The target was a bacterial transcriptional regulator of the HxlR family. Its site combined helices rich in basic side chains with a pair of strands and the proline-containing loop between them.

Target sequence: MKSKIDWEEAYAACEALTENEDSLTRDIVTGISEKWTLWTLAELAAEEAPLRFSRIMERVEGVSQKSLTKVLRQLERDGLITRKVFAEVPPRVEYATTDLALEMLELVHPLWKWAAANVAKFQAAQTSYDLRQKKN

Starting 73-residue minibinder: MEFTEEQLDELSDLAAYLYNEAEDKGEWVSVKLSKEFLELFKAYVKQKGLETEEGLEIYFDIENNLVYAKVED

Co-folded model of the target and the binder:
């Protein structure tokens, strides 16, 4: 089965980017693979209401405060979440996804489903490769 | 010391807030608290080991009801 991707158009779009635009594009696409990032974004998107830090930590099991803070800072910097600080005593902070984040998740979800559906194929390929390495 | 669920929410939010602000500024930051909540936060900092496990340097000014924080080097 041949790819439906118009490779000429894809290459042209890449060449149209400045160095900074190209670098940012790659950073955004690869950033989703950072530990905790996709899970955090998904938990925020699953809720219609903004979440407090403690509730996010509860849902993203095993994440430390330091790691979650770093993830949330990057997501905010990238425009994928909003952070709202209420000047109470003590301060209250709420996080929510942006429309841009929801668009991103719509693109990532099919990729995840495809990978999950093909786990047996990936396992078989890995096993075959590993057996060949042991013979050599 | 045991904390209520609401207290844990507020305490963990404050810890995350201080970390975030200190990281942003690259220097000491401060928050004014009620006298009662400052004491709760002191206990929370000790119980959770925030200075050793999370790398957050914390100073309490009890007389002025202030907590200061900086991210450790």
């Amino acid at each position: 089965m041949k790819s439906k991707i118009d490779w000429e158009e894809a290459y042209a779009a890449c060449e149209a980017l400045t160095e900074n635009e190209d670098s940012l594009t790659r950073d955004i696409v690869t950033g989703i693979s950072e530990k905790w990032t996709l899970w955090t974004l998904a938990e925020l998107a699953a809720e219609e209401a903004p979440l407090r830090f403690s509730r996010i930590m509860e849902r993203v099991e095993g994440v430390s405060q330091k790691s979650l803070t770093k993830v949330l800072r990057q997501l905010e910097r990238d425009g994928l979440i909003t952070r709202k600080v209420f000047a109470e005593v003590p301060p209250r902070v709420e996080y929510a996804t942006t429309d841009l984040a929801l668009e991103m998740l719509e693109l990532v979800h099919p990729l995840w489903k495809w990978a999950a559906a093909n786990v047996a194929k990936f396992q078989a390929a890995q096993t075959s490769y590993d057996l060949r390495q042991k013979k050599n | 010391m045991e904390f209520t669920e609401e207290q844990l929410d507020e305490l963990s939010d404050l810890a995350a807030y201080l970390y975030n602000e200190a990281e942003d500024k690259g220097e000491w930051v401060s928050v004014k608290l009620s006298k009662e909540f400052l004491e709760l936060f002191k206990a929370y900092v000790k119980q959770k080991g925030l200075e050793t496990e999370e790398g957050l340097e914390i100073y309490f000014d009890i007389e002025n009801n202030l907590v200061y924080a900086k991210v450790e080097d």

The binder's first helix lay across this site, meeting target R52, R55 and R73 with acidic side chains and target F53, V85 and P91 with nonpolar or aromatic ones. Each round made substitutions in the baseline, the best design up to that point. Every structure and every effect on binding described here was a computational prediction, not a measurement.

## Round 1: E10V, A16L, E54A

Modeling suggested that, upon E10V, A16L and E54A, the binder lost much of its affinity. In the first helix, E10 had grazed target R52 and P90 while A16 rested on target F53; in the third, E54 had hydrogen-bonded to the target K66 backbone. The variant had no reliable pose, so contacts could not identify the cause.

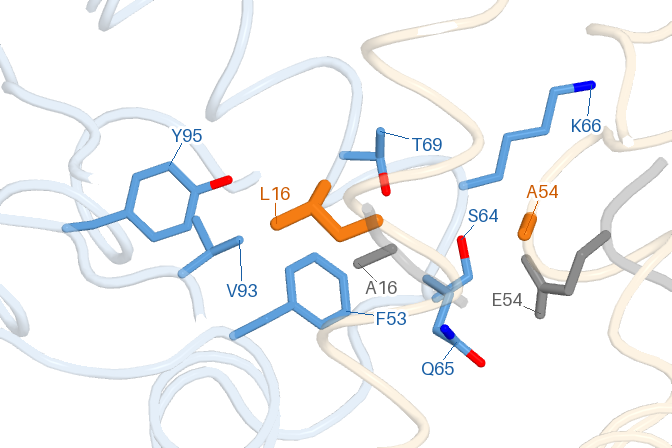
A16L and E54A near target F53, Q65 and K66, with old side chains gray, new ones orange and target residues blue. These views use one predicted model apiece and draw its polar contacts as dashes; some don't hold up in repeat predictions, and the text doesn't count them.

## Round 2: E5L, E10R, N20L

It seemed that E5L, E10R and N20L, all in the first helix, left predicted affinity lower. L5 gave up a salt bridge to target R55, and L20 traded hydrogen bonds with target R73 for packing alone. These losses may have outweighed R10's new hydrogen bond to the target V89 backbone.

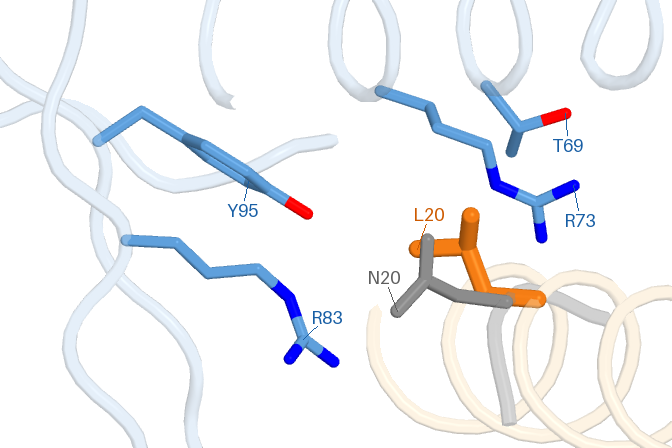
N20L beside target T69, R73 and R83.

## Round 3: N20D, E51L, Y68F

Next came N20D, E51L and Y68F, which tended to worsen modeled binding. D20 formed salt bridges with target R73 and R83, while binder positions 51 (third helix) and 68 (third strand) made no lasting target contact before or after. The contacts did not explain the decline.

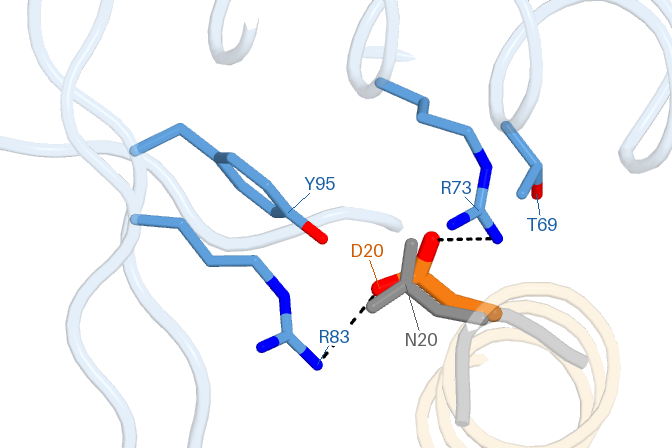
N20D beside target T69, R73 and R83.

## Round 4: K32E, E54L

Introducing K32E and E54L increased predicted affinity, and the variant became the baseline. L54 replaced a hydrogen bond to the target K66 backbone with packing on target Q65 and K66, whose carbon chains can suit leucine. Binder position 32, in the first strand, only brushed target V89 either way. The new packing was a plausible explanation, but neither substitution was tested alone.

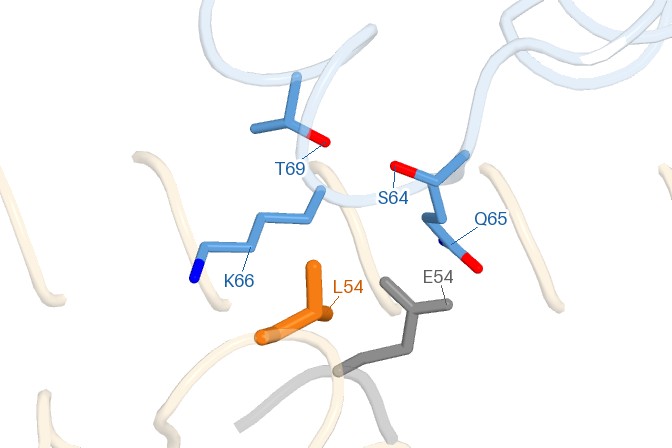
E54L beside target Q65 and K66.

## Round 5: D24A

Engineered into the baseline, D24A roughly preserved computed binding and was not kept. Alanine gave up the salt bridge from the end of the first helix to target R73. Either that bridge contributed little, or new contacts from binder A15 and A16 to target Q65 compensated.

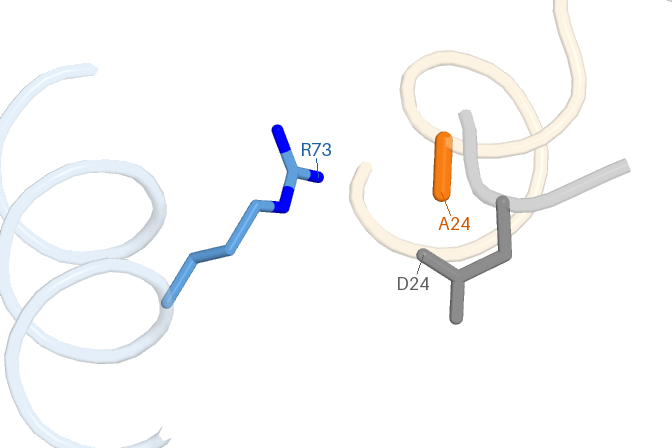
D24A beside target R73.

## Round 6: E10S, E32K, E51D

When E10S, E32K and E51D went into the binder, predicted affinity rose. All were carried forward, restoring K32. The smaller S10 only skimmed target P90, where glutamate had packed, and K32 and D51 made little or no contact. Nearby, binder S12 settled against target F53 and S54, perhaps reflecting a better-seated helix, though no single substitution could be credited.

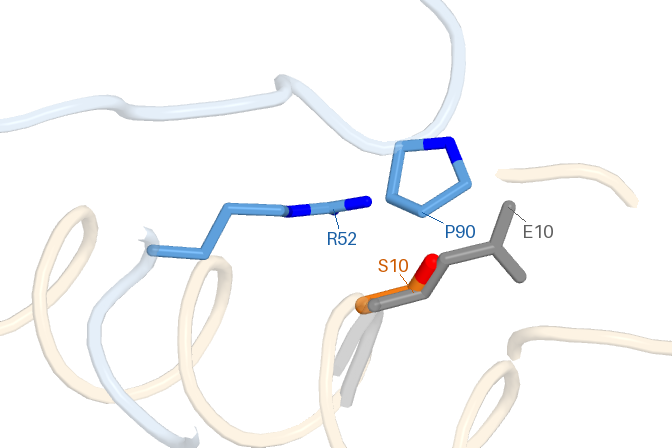
E10S near target R52 and P90.

## Round 7: E23W

Modeling suggested that, with E23W, the binder lost affinity. Both side chains packed against target R73 from the first helix. The bulky ring found no additional partner, and removing a negative charge beside arginine may have been costly.

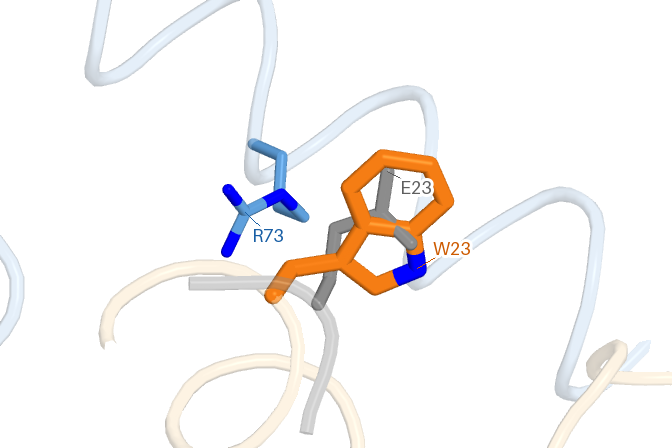
E23W beside target R73.

## Round 8: E23D

E23D appeared to leave predicted affinity lower. Aspartate kept the packing on target R73 and even added a salt bridge, so the contacts did not account for the loss. Together with tryptophan, it suggested that glutamate's length and charge both mattered.

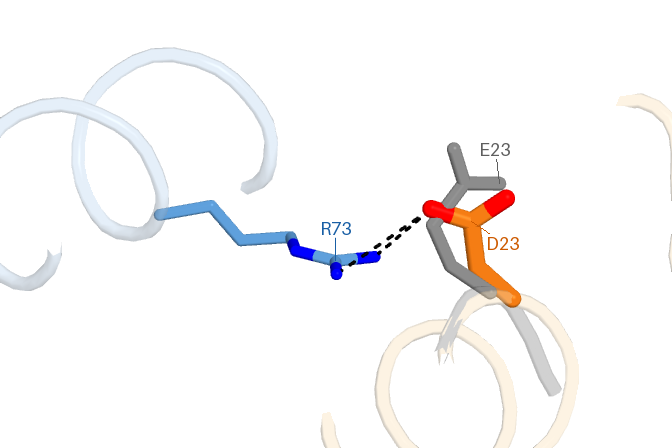
E23D beside target R73.

## Round 9: Y17F

This round tested Y17F, which tended to leave modeled binding alone. From the first helix, phenylalanine lay against target V85 and P91 just as tyrosine had, implying that the ring mattered more than the hydroxyl. The baseline kept Y17.

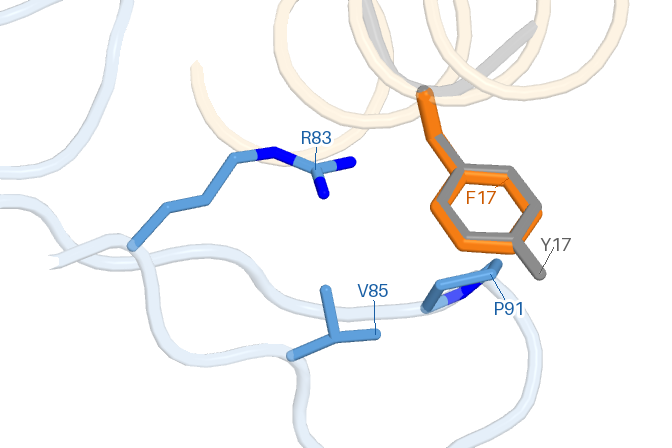
Y17F near target R83, V85 and P91.

## Round 10: D13E, L14R

Introducing D13E and L14R into the first helix sharply decreased predicted affinity, leaving no dependable pose. D13 had formed a salt bridge with target R52 and a hydrogen bond to the target V93 backbone, while L14 had grazed target P91. A longer acid might have spoiled that geometry, or arginine might have been repelled by the basic site.

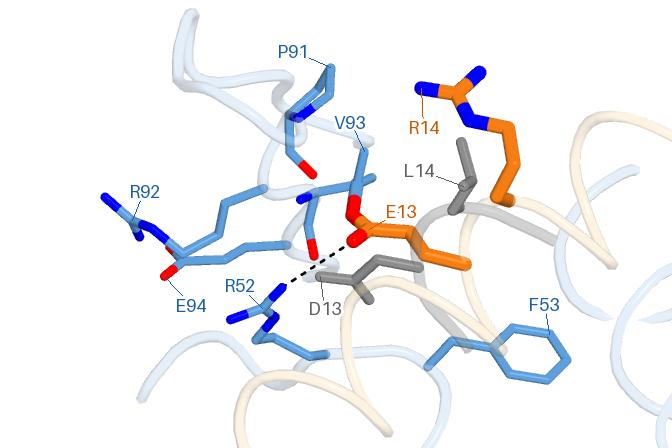
D13E and L14R near target R52, P91 and V93.

## Round 11: D13E, A16Y

Built into the baseline, D13E and A16Y greatly loosened computed binding. E13 lost aspartate's bonds to target R52 and V93. Y16 reached beyond target F53 to M57 and Q65, but binder S12 lost its packing on F53. Either larger side chain could have unseated the helix.

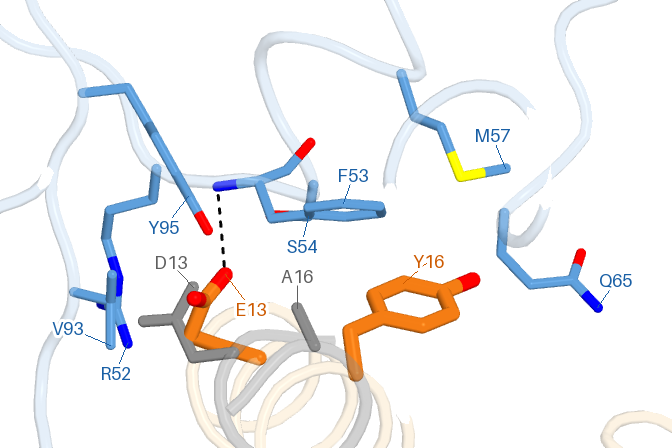
D13E and A16Y near target R52, F53, M57 and Q65.

## Round 12: Y17R

When Y17R was put into the binder, predicted affinity fell steeply, and the complex could not be modeled with confidence. Tyrosine had covered target V85 and P91. A flexible, charged arginine probably suited that nonpolar patch far less than either aromatic ring.

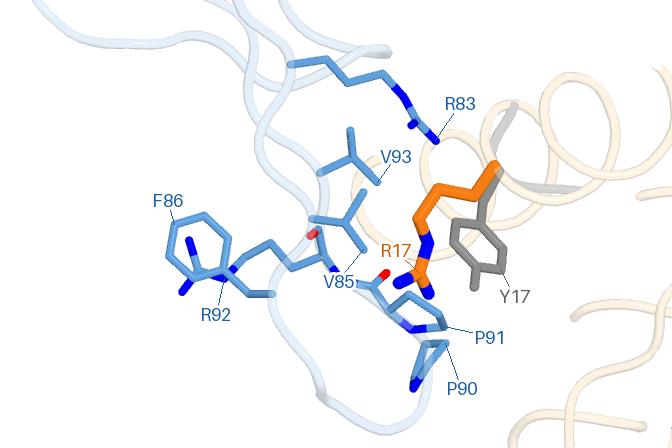
Y17R, laid onto the earlier design's pose, near target R83, V85 and P91.

## Round 13: A16V

Modeling suggested that, upon A16V, the binder gained affinity, and this became the baseline. Valine packed on target F53 as alanine had, presumably filling the space more snugly with its two extra methyl groups. Leucine and tyrosine may have been too large, though both had been tried only alongside other substitutions.

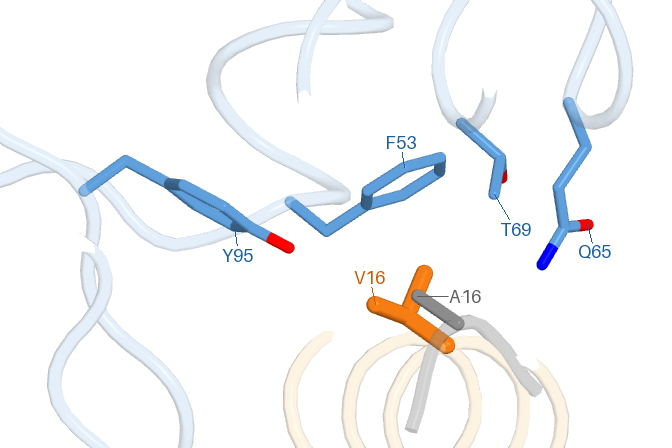
A16V near target F53, Q65 and Y95.

## Round 14: Y19Q

Y19Q, in the first helix, seemed to leave computed affinity lower. Tyrosine had spanned target T69 and R73, whereas glutamine packed only on T69 and hydrogen-bonded to it. The new bond apparently did not repay the loss of the broad ring.

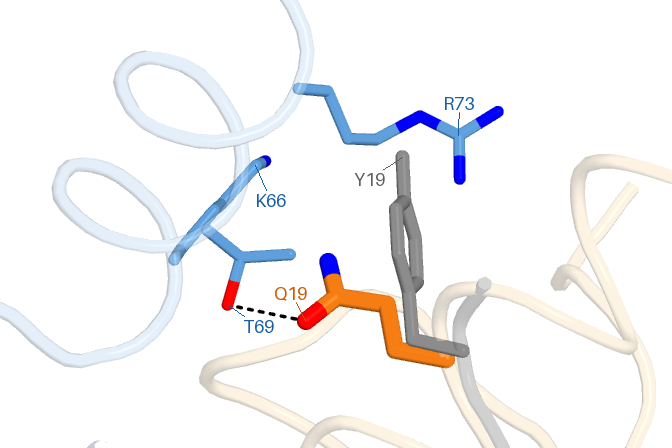
Y19Q near target K66, T69 and R73.

## Round 15: Y17R, E53K

Then came Y17R and E53K, which markedly worsened predicted binding and gave no trustworthy pose. Y17 had rested on target V85 and P91, and E53, in the third helix, had hydrogen-bonded to the backbone of target Q65 and K66. Lysine's side chain cannot accept hydrogen bonds, but Y17R alone had already been very damaging, so the effect of E53K remained unknown.

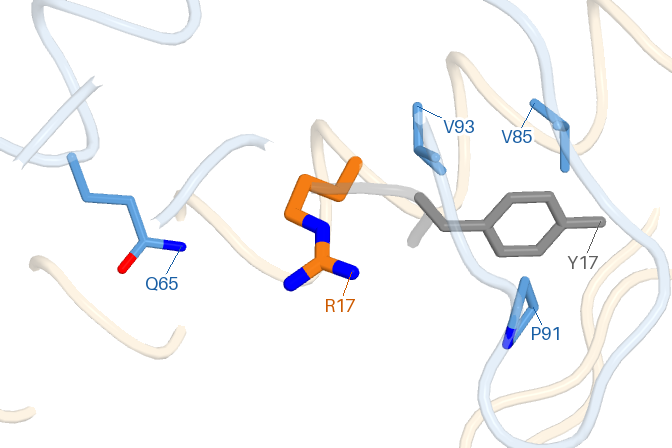
Y17R near target V85, P91 and V93.

## Round 16: D9P

Introducing D9P decreased predicted affinity. Proline still touched target R52 but lost aspartate's hydrogen bond to target S54 and its salt bridge to R55. Lacking a backbone amide hydrogen, it may also have strained the first helix.

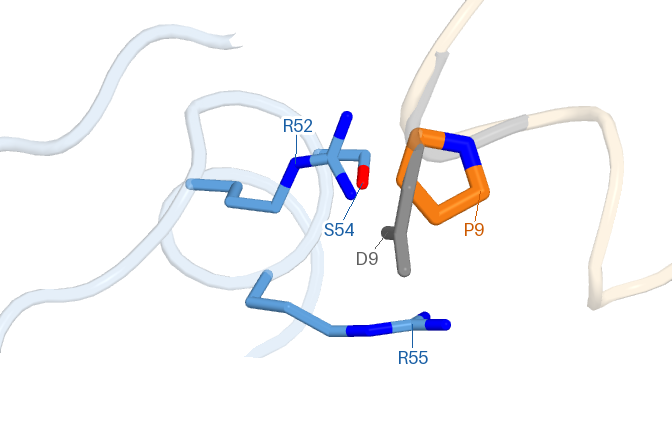
D9P near target R52, S54 and R55.

## Round 17: Y44V

Engineered into the baseline's second helix, Y44V loosened modeled binding. Tyrosine had only brushed target Q65, and valine made no consistent contact. Contacts shifted along the first helix, where D9 lost its hydrogen bond to target S54, hinting that Y44 supported the interface indirectly.

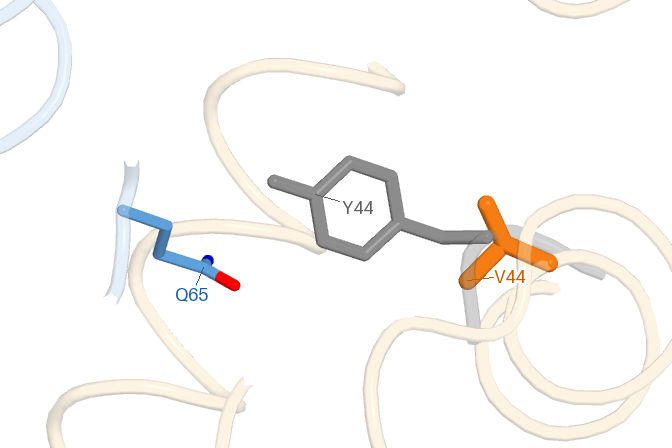
Y44V near target Q65.

## Round 18: D9W, L14G

With D9W and L14G in the binder, predicted affinity fell sharply. W9 merely leaned on target R55, without aspartate's bonds to S54 and R55, and G14 lost leucine's slight contact with target P91. Glycine may also have destabilized the helix, but the two effects could not be separated.

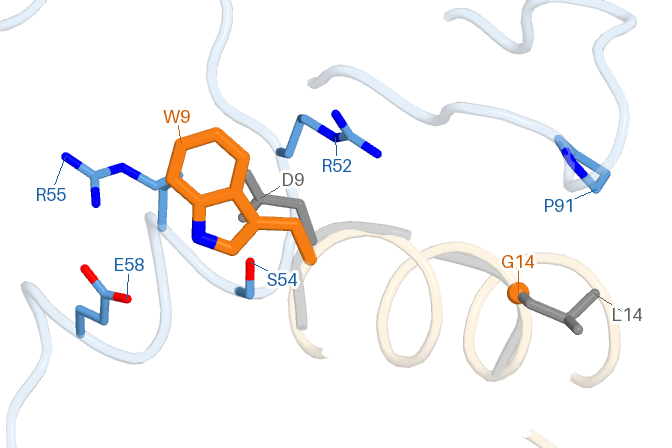
D9W and L14G near target S54, R55 and P91.

## What the target wanted

The best design was the baseline set in round 13, carrying E10S, A16V, E51D and E54L. It was predicted to bind far better than the start, with a confidently modeled interface.

Final sequence: MEFTEEQLDSLSDLAVYLYNEAEDKGEWVSVKLSKEFLELFKAYVKQKGLDTELGLEIYFDIENNLVYAKVED

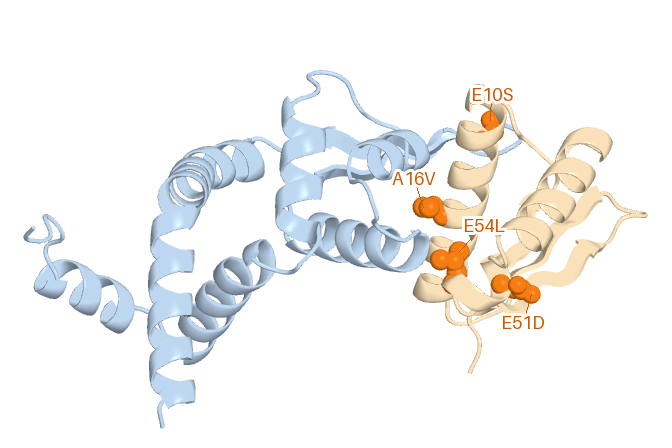
The whole final complex, with the target pale blue, the binder pale orange and side chains that differ from the start as orange spheres.

The predictions favored a first helix that met the target's arginines with acidic and polar side chains: binder D9 at target S54 and R55, binder D13 at target R52 and the V93 backbone, and binder N20 and E23 at target R73. Binder D24 appeared dispensable. Between these, they favored a compact valine at binder position 16 against target F53, an aromatic ring at 17 over target V85 and P91, and tyrosine at 19 across target T69 and R73. Around the edges, binder V31, L33 and F37 covered target P90 and P91, while binder L50, E53 and L54 engaged target Q65 and K66.

In the binder, the predictions argued against arginine at 17, proline at 9, glutamine at 19, valine at 44, and tryptophan or aspartate at 23. Less certainly, because these came only in combinations, they also disfavored lengthening D13, replacing L14 or N20, and placing bulky side chains at 9 or 16.